# Reshaping a helical minibinder against YxjI

The surface this binder covered on YxjI, a Bacillaceae protein, consisted of strands and loops where exposed phenylalanines and leucines sat among charged side chains.

Target sequence (possibly one domain of the protein): MVKQTLFVSDNFFSAGRTDIFNDAQEKVGEINLKSIFSAELDVLNMDGETIVNGRFPFLSRRWIVAGSRGEEIGELKARLAFFSKKYEYSTADGRIFEIESEAFSNLYIMYDENRNEAGRFEKISGFFSSPAFQLTSFDEGLDIYEFIAVVMGVNAIQKAERNTRNAAH

Starting minibinder, 73 residues: NPIIMYLIIARITILIILAILENQIDGVEDKAEKGDKKAMKKLKELIAEYDYLDDKLNKLTKKYNKEVKKAAQ

The two are predicted to dock like this:
């Protein structure tokens, strides 16, 4: 059985650095949101090496998740549905996941093709006197650091949609 | 490289159209959710057009990446 749990501080969606903690409150890596304009991020291990990268390619609406050697491992896109916004993550090895987000960005749930919950990202309150986000991966084919990049990608798509609408006025 | 320039211009054009479609979708979505049949019909048409252009943008992006890689050799 595979279950992984990590915690990030509530500045996760803000530009800059965010520490990643395990359930023993030990730092196990960090997230570097490299630019507020490109939304590109790296997820780093304790040696400062990139585990995964997320970014929009030039003039693209697809968020690309890349592995430690820069190889594309997945692609995230928005899916328009009646009265709901959903996101589809497609991996290089042919798996498809659907991400649902709540209106206040407090909950992201990732579902596999059989509608089994593969991952969960949720705000928790009051842990160590500070708000934080908890990430849980339940799927052995979903690396929890890859899941971090997917959640940030959903947020980045949402921000880009708002900015594009404002500029088109 | 004229192919690369064409792909940049085409993709910019599609991005602008997608932004306009998103605004139009927002403008009819509330009425459609409340049961307005004309708004629902318009919403379906807008979503279909958006999906078509989003898919076209992705295909042109992959062609752009291929042409840039080819030109760098």
């Amino acid at each position: 059985m595979v279950k992984q749990t990590l915690f990030v501080s509530d500045n996760f969606f803000s530009a800059g650095r965010t520490d990643i903690f395990n359930d023993a409150q030990e730092k196990v890596g960090e997230i570097n949101l490299k630019s507020i304009f490109s939304a590109e991020l790296d997820v780093l291990n304790m040696d400062g090496e990139t585990i995964v990268n997320g970014r929009f390619p030039f003039l693209s609406r697809r968020w690309i998740v890349a592995g430690s050697r820069g190889e594309e491992i997945g692609e995230l896109k928005a899916r328009l549905a009646f009265f709901s916004k959903k996101y589809e993550y497609s991996t290089a090895d042919g798996r498809i996941f659907e991400i649902e987000s709540e209106a206040f960005s407090n909950l992201y749930i990732m579902y596999d093709e059989n509608r089994n919950e593969a991952g969960r990202f949720e705000k928790i309150s009051g842990f160590f006197s500070s708000p934080a986000f908890q990430l849980t991966s339940f799927d052995e084919g979903l690396d929890i650091y890859e899941f971090i990049a997917v959640v940030m990608g959903v947020n980045a798509i949402q921000k880009a949609e708002r900015n594009t609408r404002n500029a088109a006025h | 490289n004229p192919i690369i320039m064409y792909l940049i211009i085409a993709r910019i054009t599609i991005l602008i159209i997608l932004a306009i479609l998103e605004n139009q979708i927002d403008g009819v979505e509330d009425k459609a959710e409340k049961g307005d049949k004309k708004a629902m019909k318009k919403l379906k048409e807008l979503i279909a057009e958006y999906d078509y252009l989003d898919d076209k943008l992705n295909k042109l992006t992959k062609k752009y990446n291929k042409e840039v890689k080819k030109a760098a050799q």

Every structure and binding effect here was computed, not measured.

Both binder helices lay against two target patches, the loop from F58 to R62 and the stretch from L80 to F83. Among the binder positions discussed, those up to 33 sat on helix 1, and those from 40 onward on helix 2. Each mutant was made from the running best, and all changes were in the binder.

## L15E/A32D/N58D

Binder L15 rested against target L59 and R61, A32 against target F83, and N58 against target R62. When modeled, the acidic replacements appeared to leave binding about the same, so the starting design stayed.

The pose shifted, E15 lost steady contact, and D32 only grazed F83. D58 formed a salt bridge with R62 but sat near target E75, a like charge. Gains and losses may have canceled.

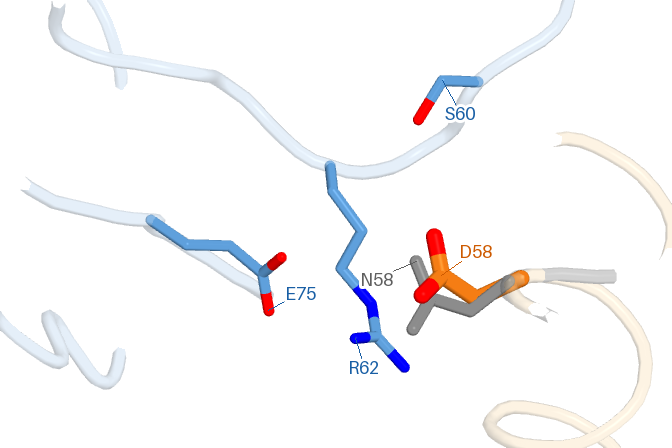
N58D near target S60, R62 and E75, with the old side chain gray, the new one orange and target residues blue. These views use one predicted model apiece and draw its polar contacts as dashes; the text counts only contacts that most of the models share.

## A32V/D55N/T61V

Binder A32 lay against target F83, while D55 only brushed target R62, and T61 target L59 and S60. With these changes, recognition was predicted to improve, and the mutant became the running best.

V32 kept the F83 contact, N55 hydrogen-bonded to target R62 and K77, and V61 settled against L59 and S60. Binder E29 also gained a hydrogen bond to the F83 backbone. Trading threonine's hydroxyl for a methyl plausibly suited the nonpolar L59, though no change was isolated.

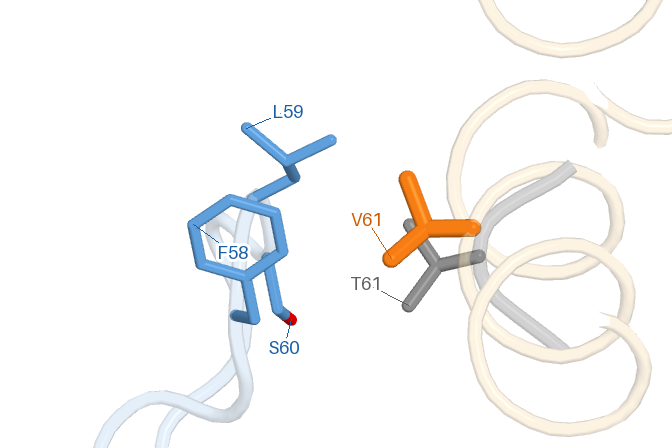
T61V beside target F58, L59 and S60.

## E33K/N65E

Binder E33 leaned on target F83, and N65 hydrogen-bonded to the backbone of target F58. Bearing both changes, the binder was predicted to bind more strongly, and they were carried forward.

K33 still touched F83, while E65 formed a salt bridge with target R55. Binder R11, I12 and L15 also picked up contacts with target F58 or L59. The new charge pair seemed the likeliest reason, although K33 may have contributed.

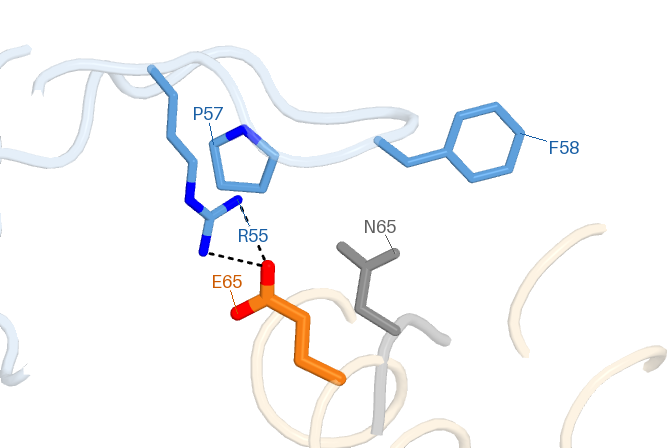
N65E with target R55, P57 and F58.

## D54S/E65Q

Binder D54 formed a salt bridge with target R62, as E65 did with target R55. What these changes did, basically, was sharply reduce predicted binding, and they were dropped.

The mutant could not be placed reliably on the target. Serine and glutamine can hydrogen-bond but carry no charge, so losing both partners for the arginines probably mattered.

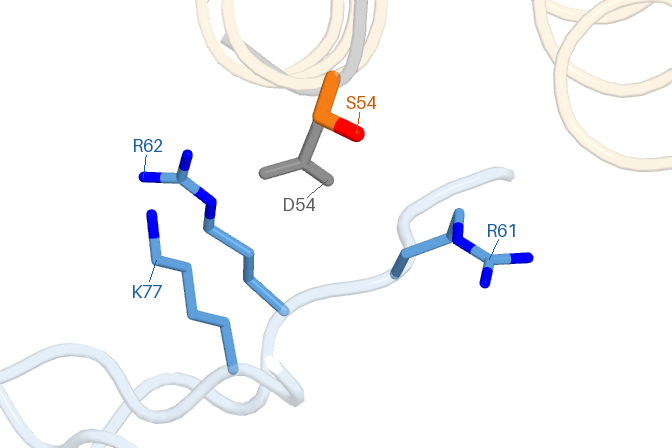
D54S, laid onto the earlier design's pose, with target R61, R62 and K77.

## I12L/E29N

Binder I12 touched target L59, while E29 lay against target F83 and hydrogen-bonded to its backbone. In the predictions this pair came out about level with the running best, which stayed.

L12 preserved the L59 contact, as might be expected of a similar nonpolar residue. The shorter N29 only skimmed target A81, F82 and F83, suggesting that the backbone bond was dispensable.

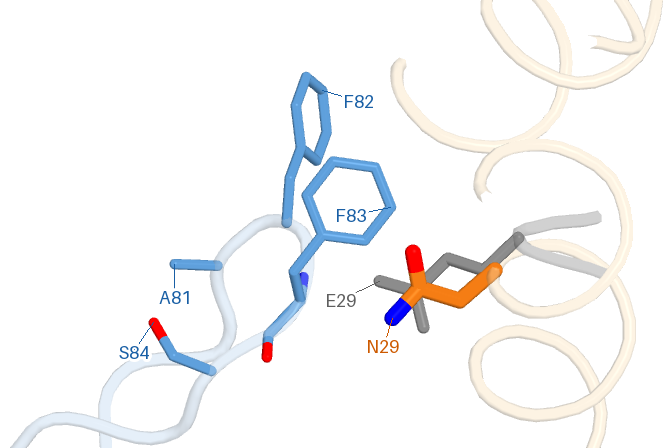
E29N beside target A81, F82, F83 and S84.

## R11Y/E22H

Binder R11 hydrogen-bonded to the backbone of target F58 and lay along target L59, while E22 paired with target R61. The modeled changes appeared to impair binding and were not kept.

Y11 still touched L59 and bonded to its backbone instead, H22 had no salt bridge, and binder I12 and L15 lost contacts with that loop. The bulky ring may have displaced its neighbors, or the missing charge may have been responsible.

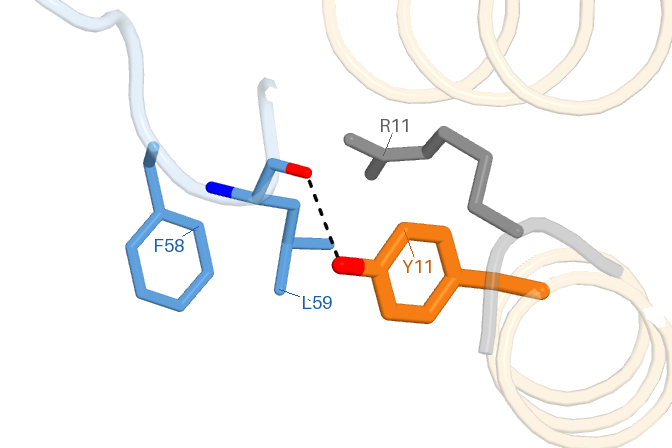
R11Y with target F58 and L59.

## R11N/K62Y

Binder R11 engaged target F58 and L59, and K62 made salt bridges with target E72 and E75. Recognition was predicted to deteriorate with these replacements, so the running best stood.

N11 touched L59 without a backbone bond, Y62 found no lasting partner, and binder N58 lost a hydrogen bond to E75. Asparagine may have been too short to reach the backbone, though the lost salt bridges could also have counted.

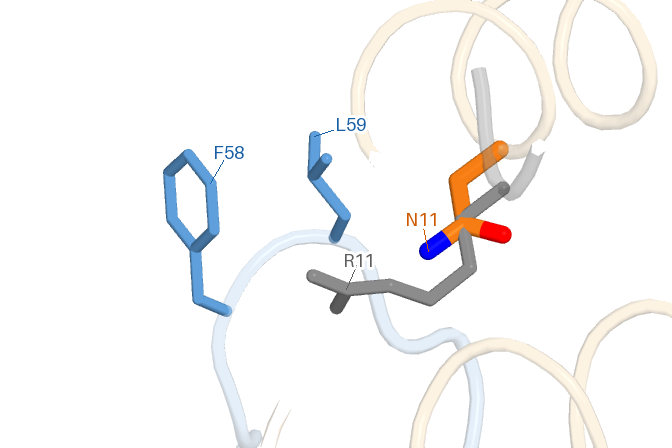
R11N beside target F58 and L59.

## E22D/Y50V

Binder E22 paired with target R61, while Y50 hydrogen-bonded to that arginine and rested on target L80. Carrying the smaller residues, the binder had about the same predicted affinity, and neither was adopted.

D22 kept the salt bridge and V50 the L80 contact. Binder L18 now met R61 and I47 met L80, perhaps offsetting the loss of tyrosine's hydrogen bond.

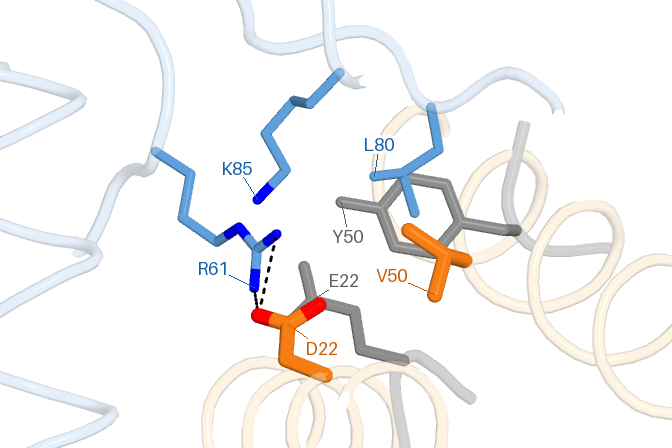
Y50V and E22D with target R61, L80 and K85.

## E29S/E65L

Binder E29 held the backbone of target F83, and E65 paired with target R55. The net effect of replacing them was a large drop in predicted binding, and the mutant was discarded.

S29 scarcely reached F83, L65 only brushed target P57 and F58, and helix 1 lost contacts with target F58 and L59. Since shortening residue 29 had been tolerated before, losing the acid at 65 was the likelier cause.

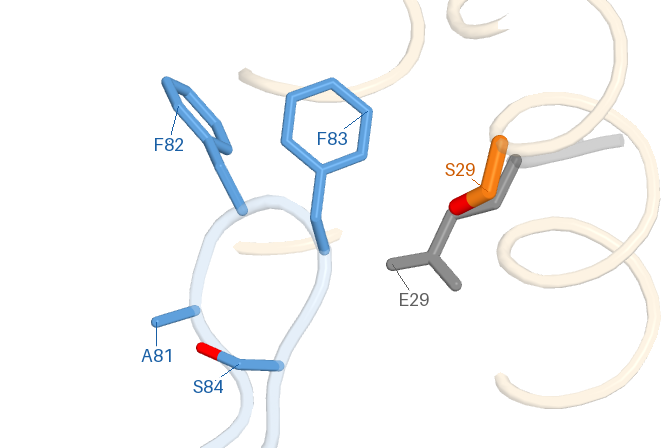
E29S near target A81, F82, F83 and S84.

## L18I/E65K

Binder L18 only grazed target R61, while E65 made its salt bridge with target R55. If tested, this mutant would be expected to fall far behind the running best, so it was set aside.

No dependable bound arrangement emerged. Lysine put a positive charge where an acid had faced an arginine, making repulsion a reasonable inference.

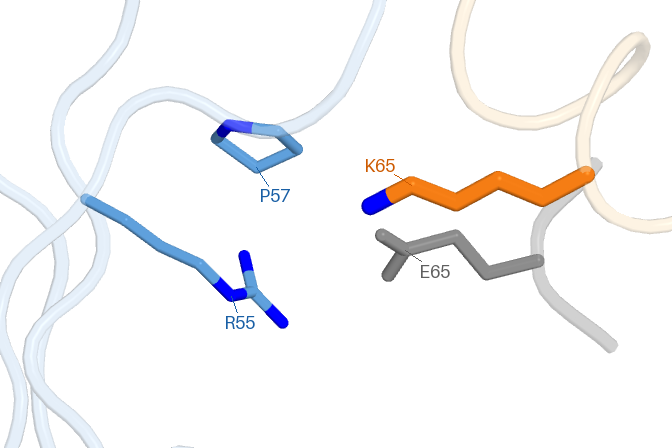
E65K with target R55 and P57.

## I8Y/E65F

Binder I8 lightly touched target F58 and L59, and E65 was paired with target R55. Modeling the two aromatics indicated severely impaired binding, and neither was kept.

Y8 lay against L59 and F65 against target P57 and F58, but the R55 bridge was gone, and binder I12 and L15 left L59. Nonpolar contact apparently could not replace the acid, even with new salt bridges from binder D51 and D54.

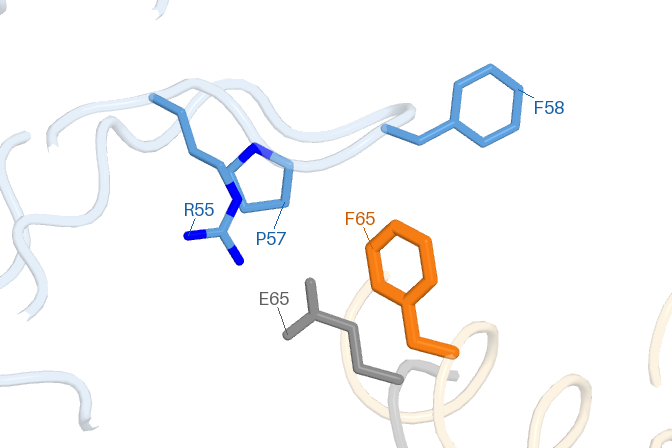
E65F beside target R55, P57 and F58.

## R11Q/L18I

Binder R11 bonded to the backbone of target F58 and touched target L59, while L18 hardly reached target R61. Once these changes were made, predicted recognition improved, giving a new running best.

Q11 hydrogen-bonded to the backbones of both F58 and L59, and I18 settled against R61. Binder I8 also met F58, and D54 added a bridge to R61. Glutamine may have offered the reach asparagine lacked without tyrosine's bulk, but its effect could not be separated from that of I18.

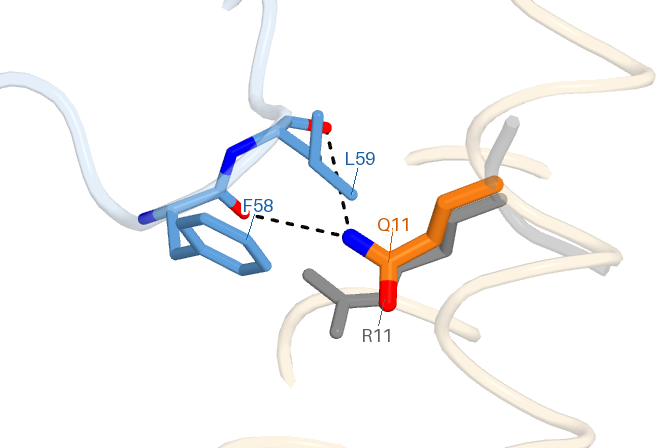
R11Q with target F58 and L59.

## V32A/N55D

Binder V32 touched target F83, and N55 hydrogen-bonded to target R62. With both starting residues restored, the binder was predicted to bind about as strongly, and the running best was retained.

A32 still met F83, now joined by binder M40, and D55 formed a salt bridge with R62, while binder E29 lost its backbone bond. This hinted that T61V had mattered most in the earlier trio, although the background had since changed.

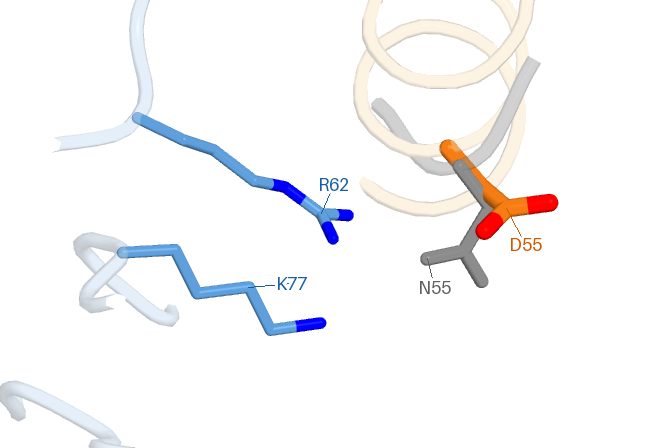
N55D near target R62 and K77.

## K33R/K62L

Binder K33 lay on target F83, and K62 bridged to target E72 and E75. Essentially, these changes left predicted binding as it was, and they were not taken up.

R33 kept the F83 contact, L62 had no stable partner, and binder E22 gained a bridge to target K85. The K62 bridges therefore looked expendable. Binder E65 also lost its bridge to target R55, a caution that this one contact might not fully explain the acid's value.

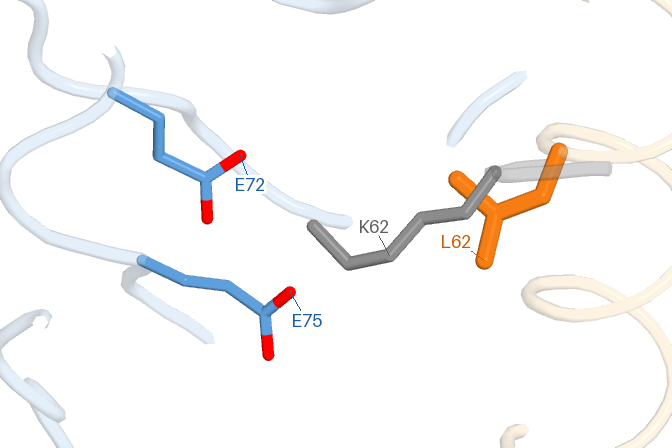
K62L with target E72 and E75.

## L43E/D54S/V61E

Binder L43 rested on target F82, D54 bridged to target R61 and R62, and V61 sat against target P57 and S60. The mutant was predicted to land far behind the running best and was rejected.

Its position on the target was too uncertain to assign contacts. Placing charges at two nonpolar contacts while removing the arginines' shared partner could have hurt at any of the three sites.

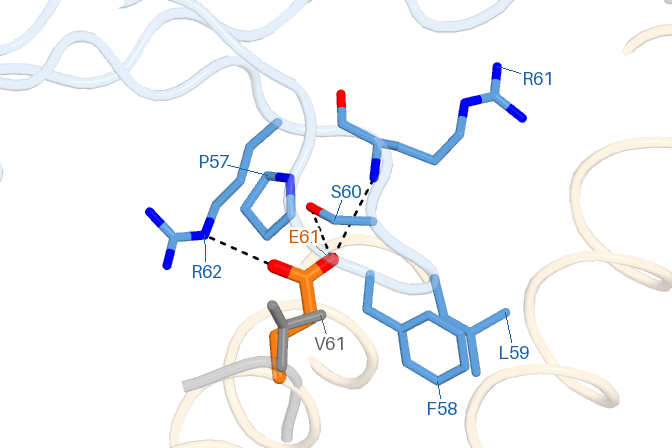
V61E beside the target loop from P57 to R62.

## G27A/N55D

Binder G27 had no consistent target contact, and N55 hydrogen-bonded to target R62. As modeled, the pair appeared to leave binding unaffected, so the running best stayed.

A27 likewise found no partner, and D55 again made a salt bridge with R62. That arginine seemed to accept either an amide or an acid here.

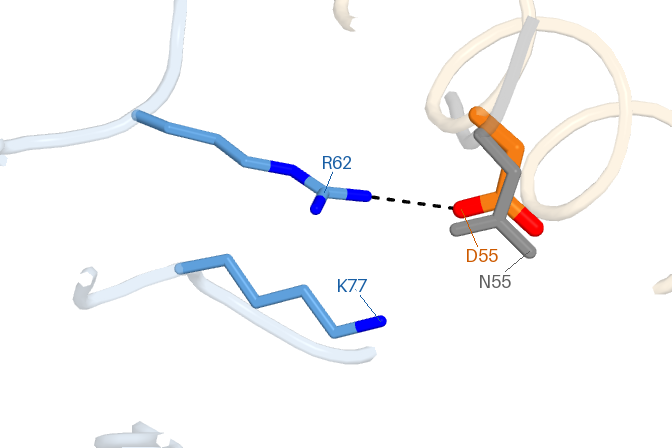
N55D with target R62 and K77.

## L43Y/L57N

Binder L43 lay against target F82, and L57 against target R61. Recognition was expected to continue largely unaltered, and the changes were not carried forward.

Y43 kept the F82 contact and N57 hydrogen-bonded to the backbone of target L59, while binder Q11 and E29 lost their backbone bonds. New contacts from binder V32 to F82 and from I47 to target L80 may have helped compensate.

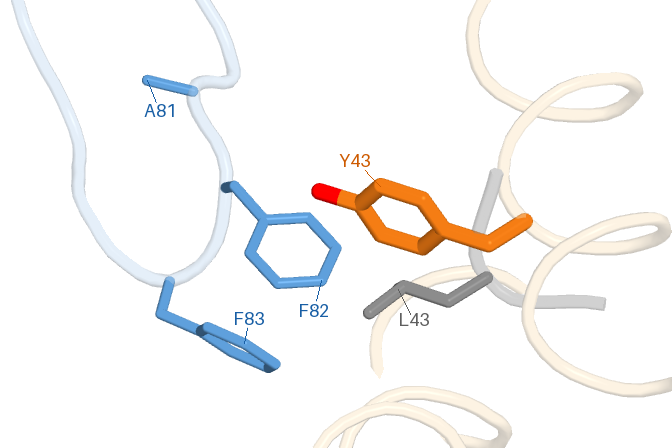
L43Y near target A81, F82 and F83.

## N23Q/V32A

Binder N23 had no lasting contact by this stage, and V32 touched target F83. Bearing these substitutions, the binder showed essentially unchanged computed affinity, and the running best remained.

Q23 stayed unengaged, while A32 and binder M40 both touched F83. Binder E29 lost its backbone bond and D54 its bridge to target R61, so neither contact seemed essential.

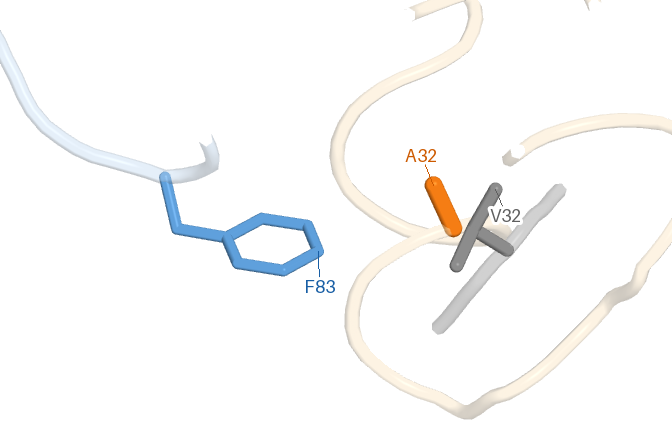
V32A beside target F83.

## What YxjI wants from a binder

The best design overall carried R11Q/L18I/A32V/E33K/D55N/T61V/N65E. It was predicted to bind far better than the start, with a confidently modeled interface.

Final sequence: NPIIMYLIIAQITILIIIAILENQIDGVEDKVKKGDKKAMKKLKELIAEYDYLDNKLNKLVKKYEKEVKKAAQ

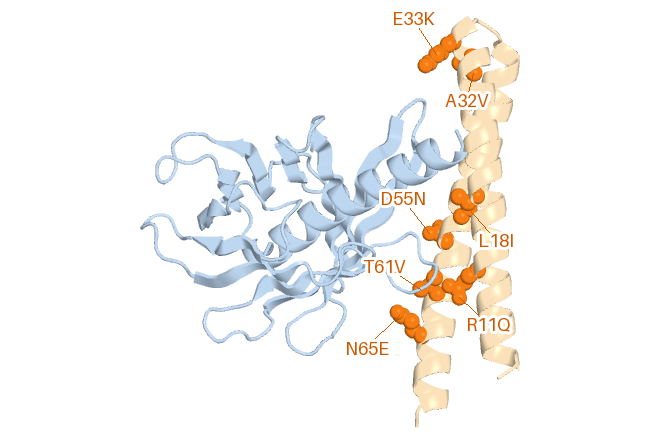
The whole final complex, with the target pale blue, the binder pale orange and side chains that differ from the start as orange spheres.

The predictions most consistently favored glutamate at binder position 65, near target R55. Every mutant replacing it, whether with glutamine, leucine, lysine or phenylalanine, fared far worse, although each carried a second change. Acids at binder 22 and 54 complemented target R61 and R62, but their removal was never tested alone either.

Along the target's P57 to R61 loop, the favored design had glutamine at binder 11 to bond with the backbone, and nonpolar side chains at 8, 12, 15, 18 and 61, plus tyrosine at 64. Binder positions 32, 43, 47 and 50 covered target L80, F82 and F83, where nonpolar residues of several sizes were tolerated. Positions 23, 27, 29, 33, 55, 57 and 62 also accepted alternatives.

The predictions argued against removing the acid at 65, against tyrosine or asparagine at 11 in the pairings tried, and against combining loss of the acid at 54 with new charges at 43 and 61. Overall, they favored acids facing the target's arginines, an amide within reach of its loop backbone, and nonpolar cover for its exposed phenylalanines and leucines.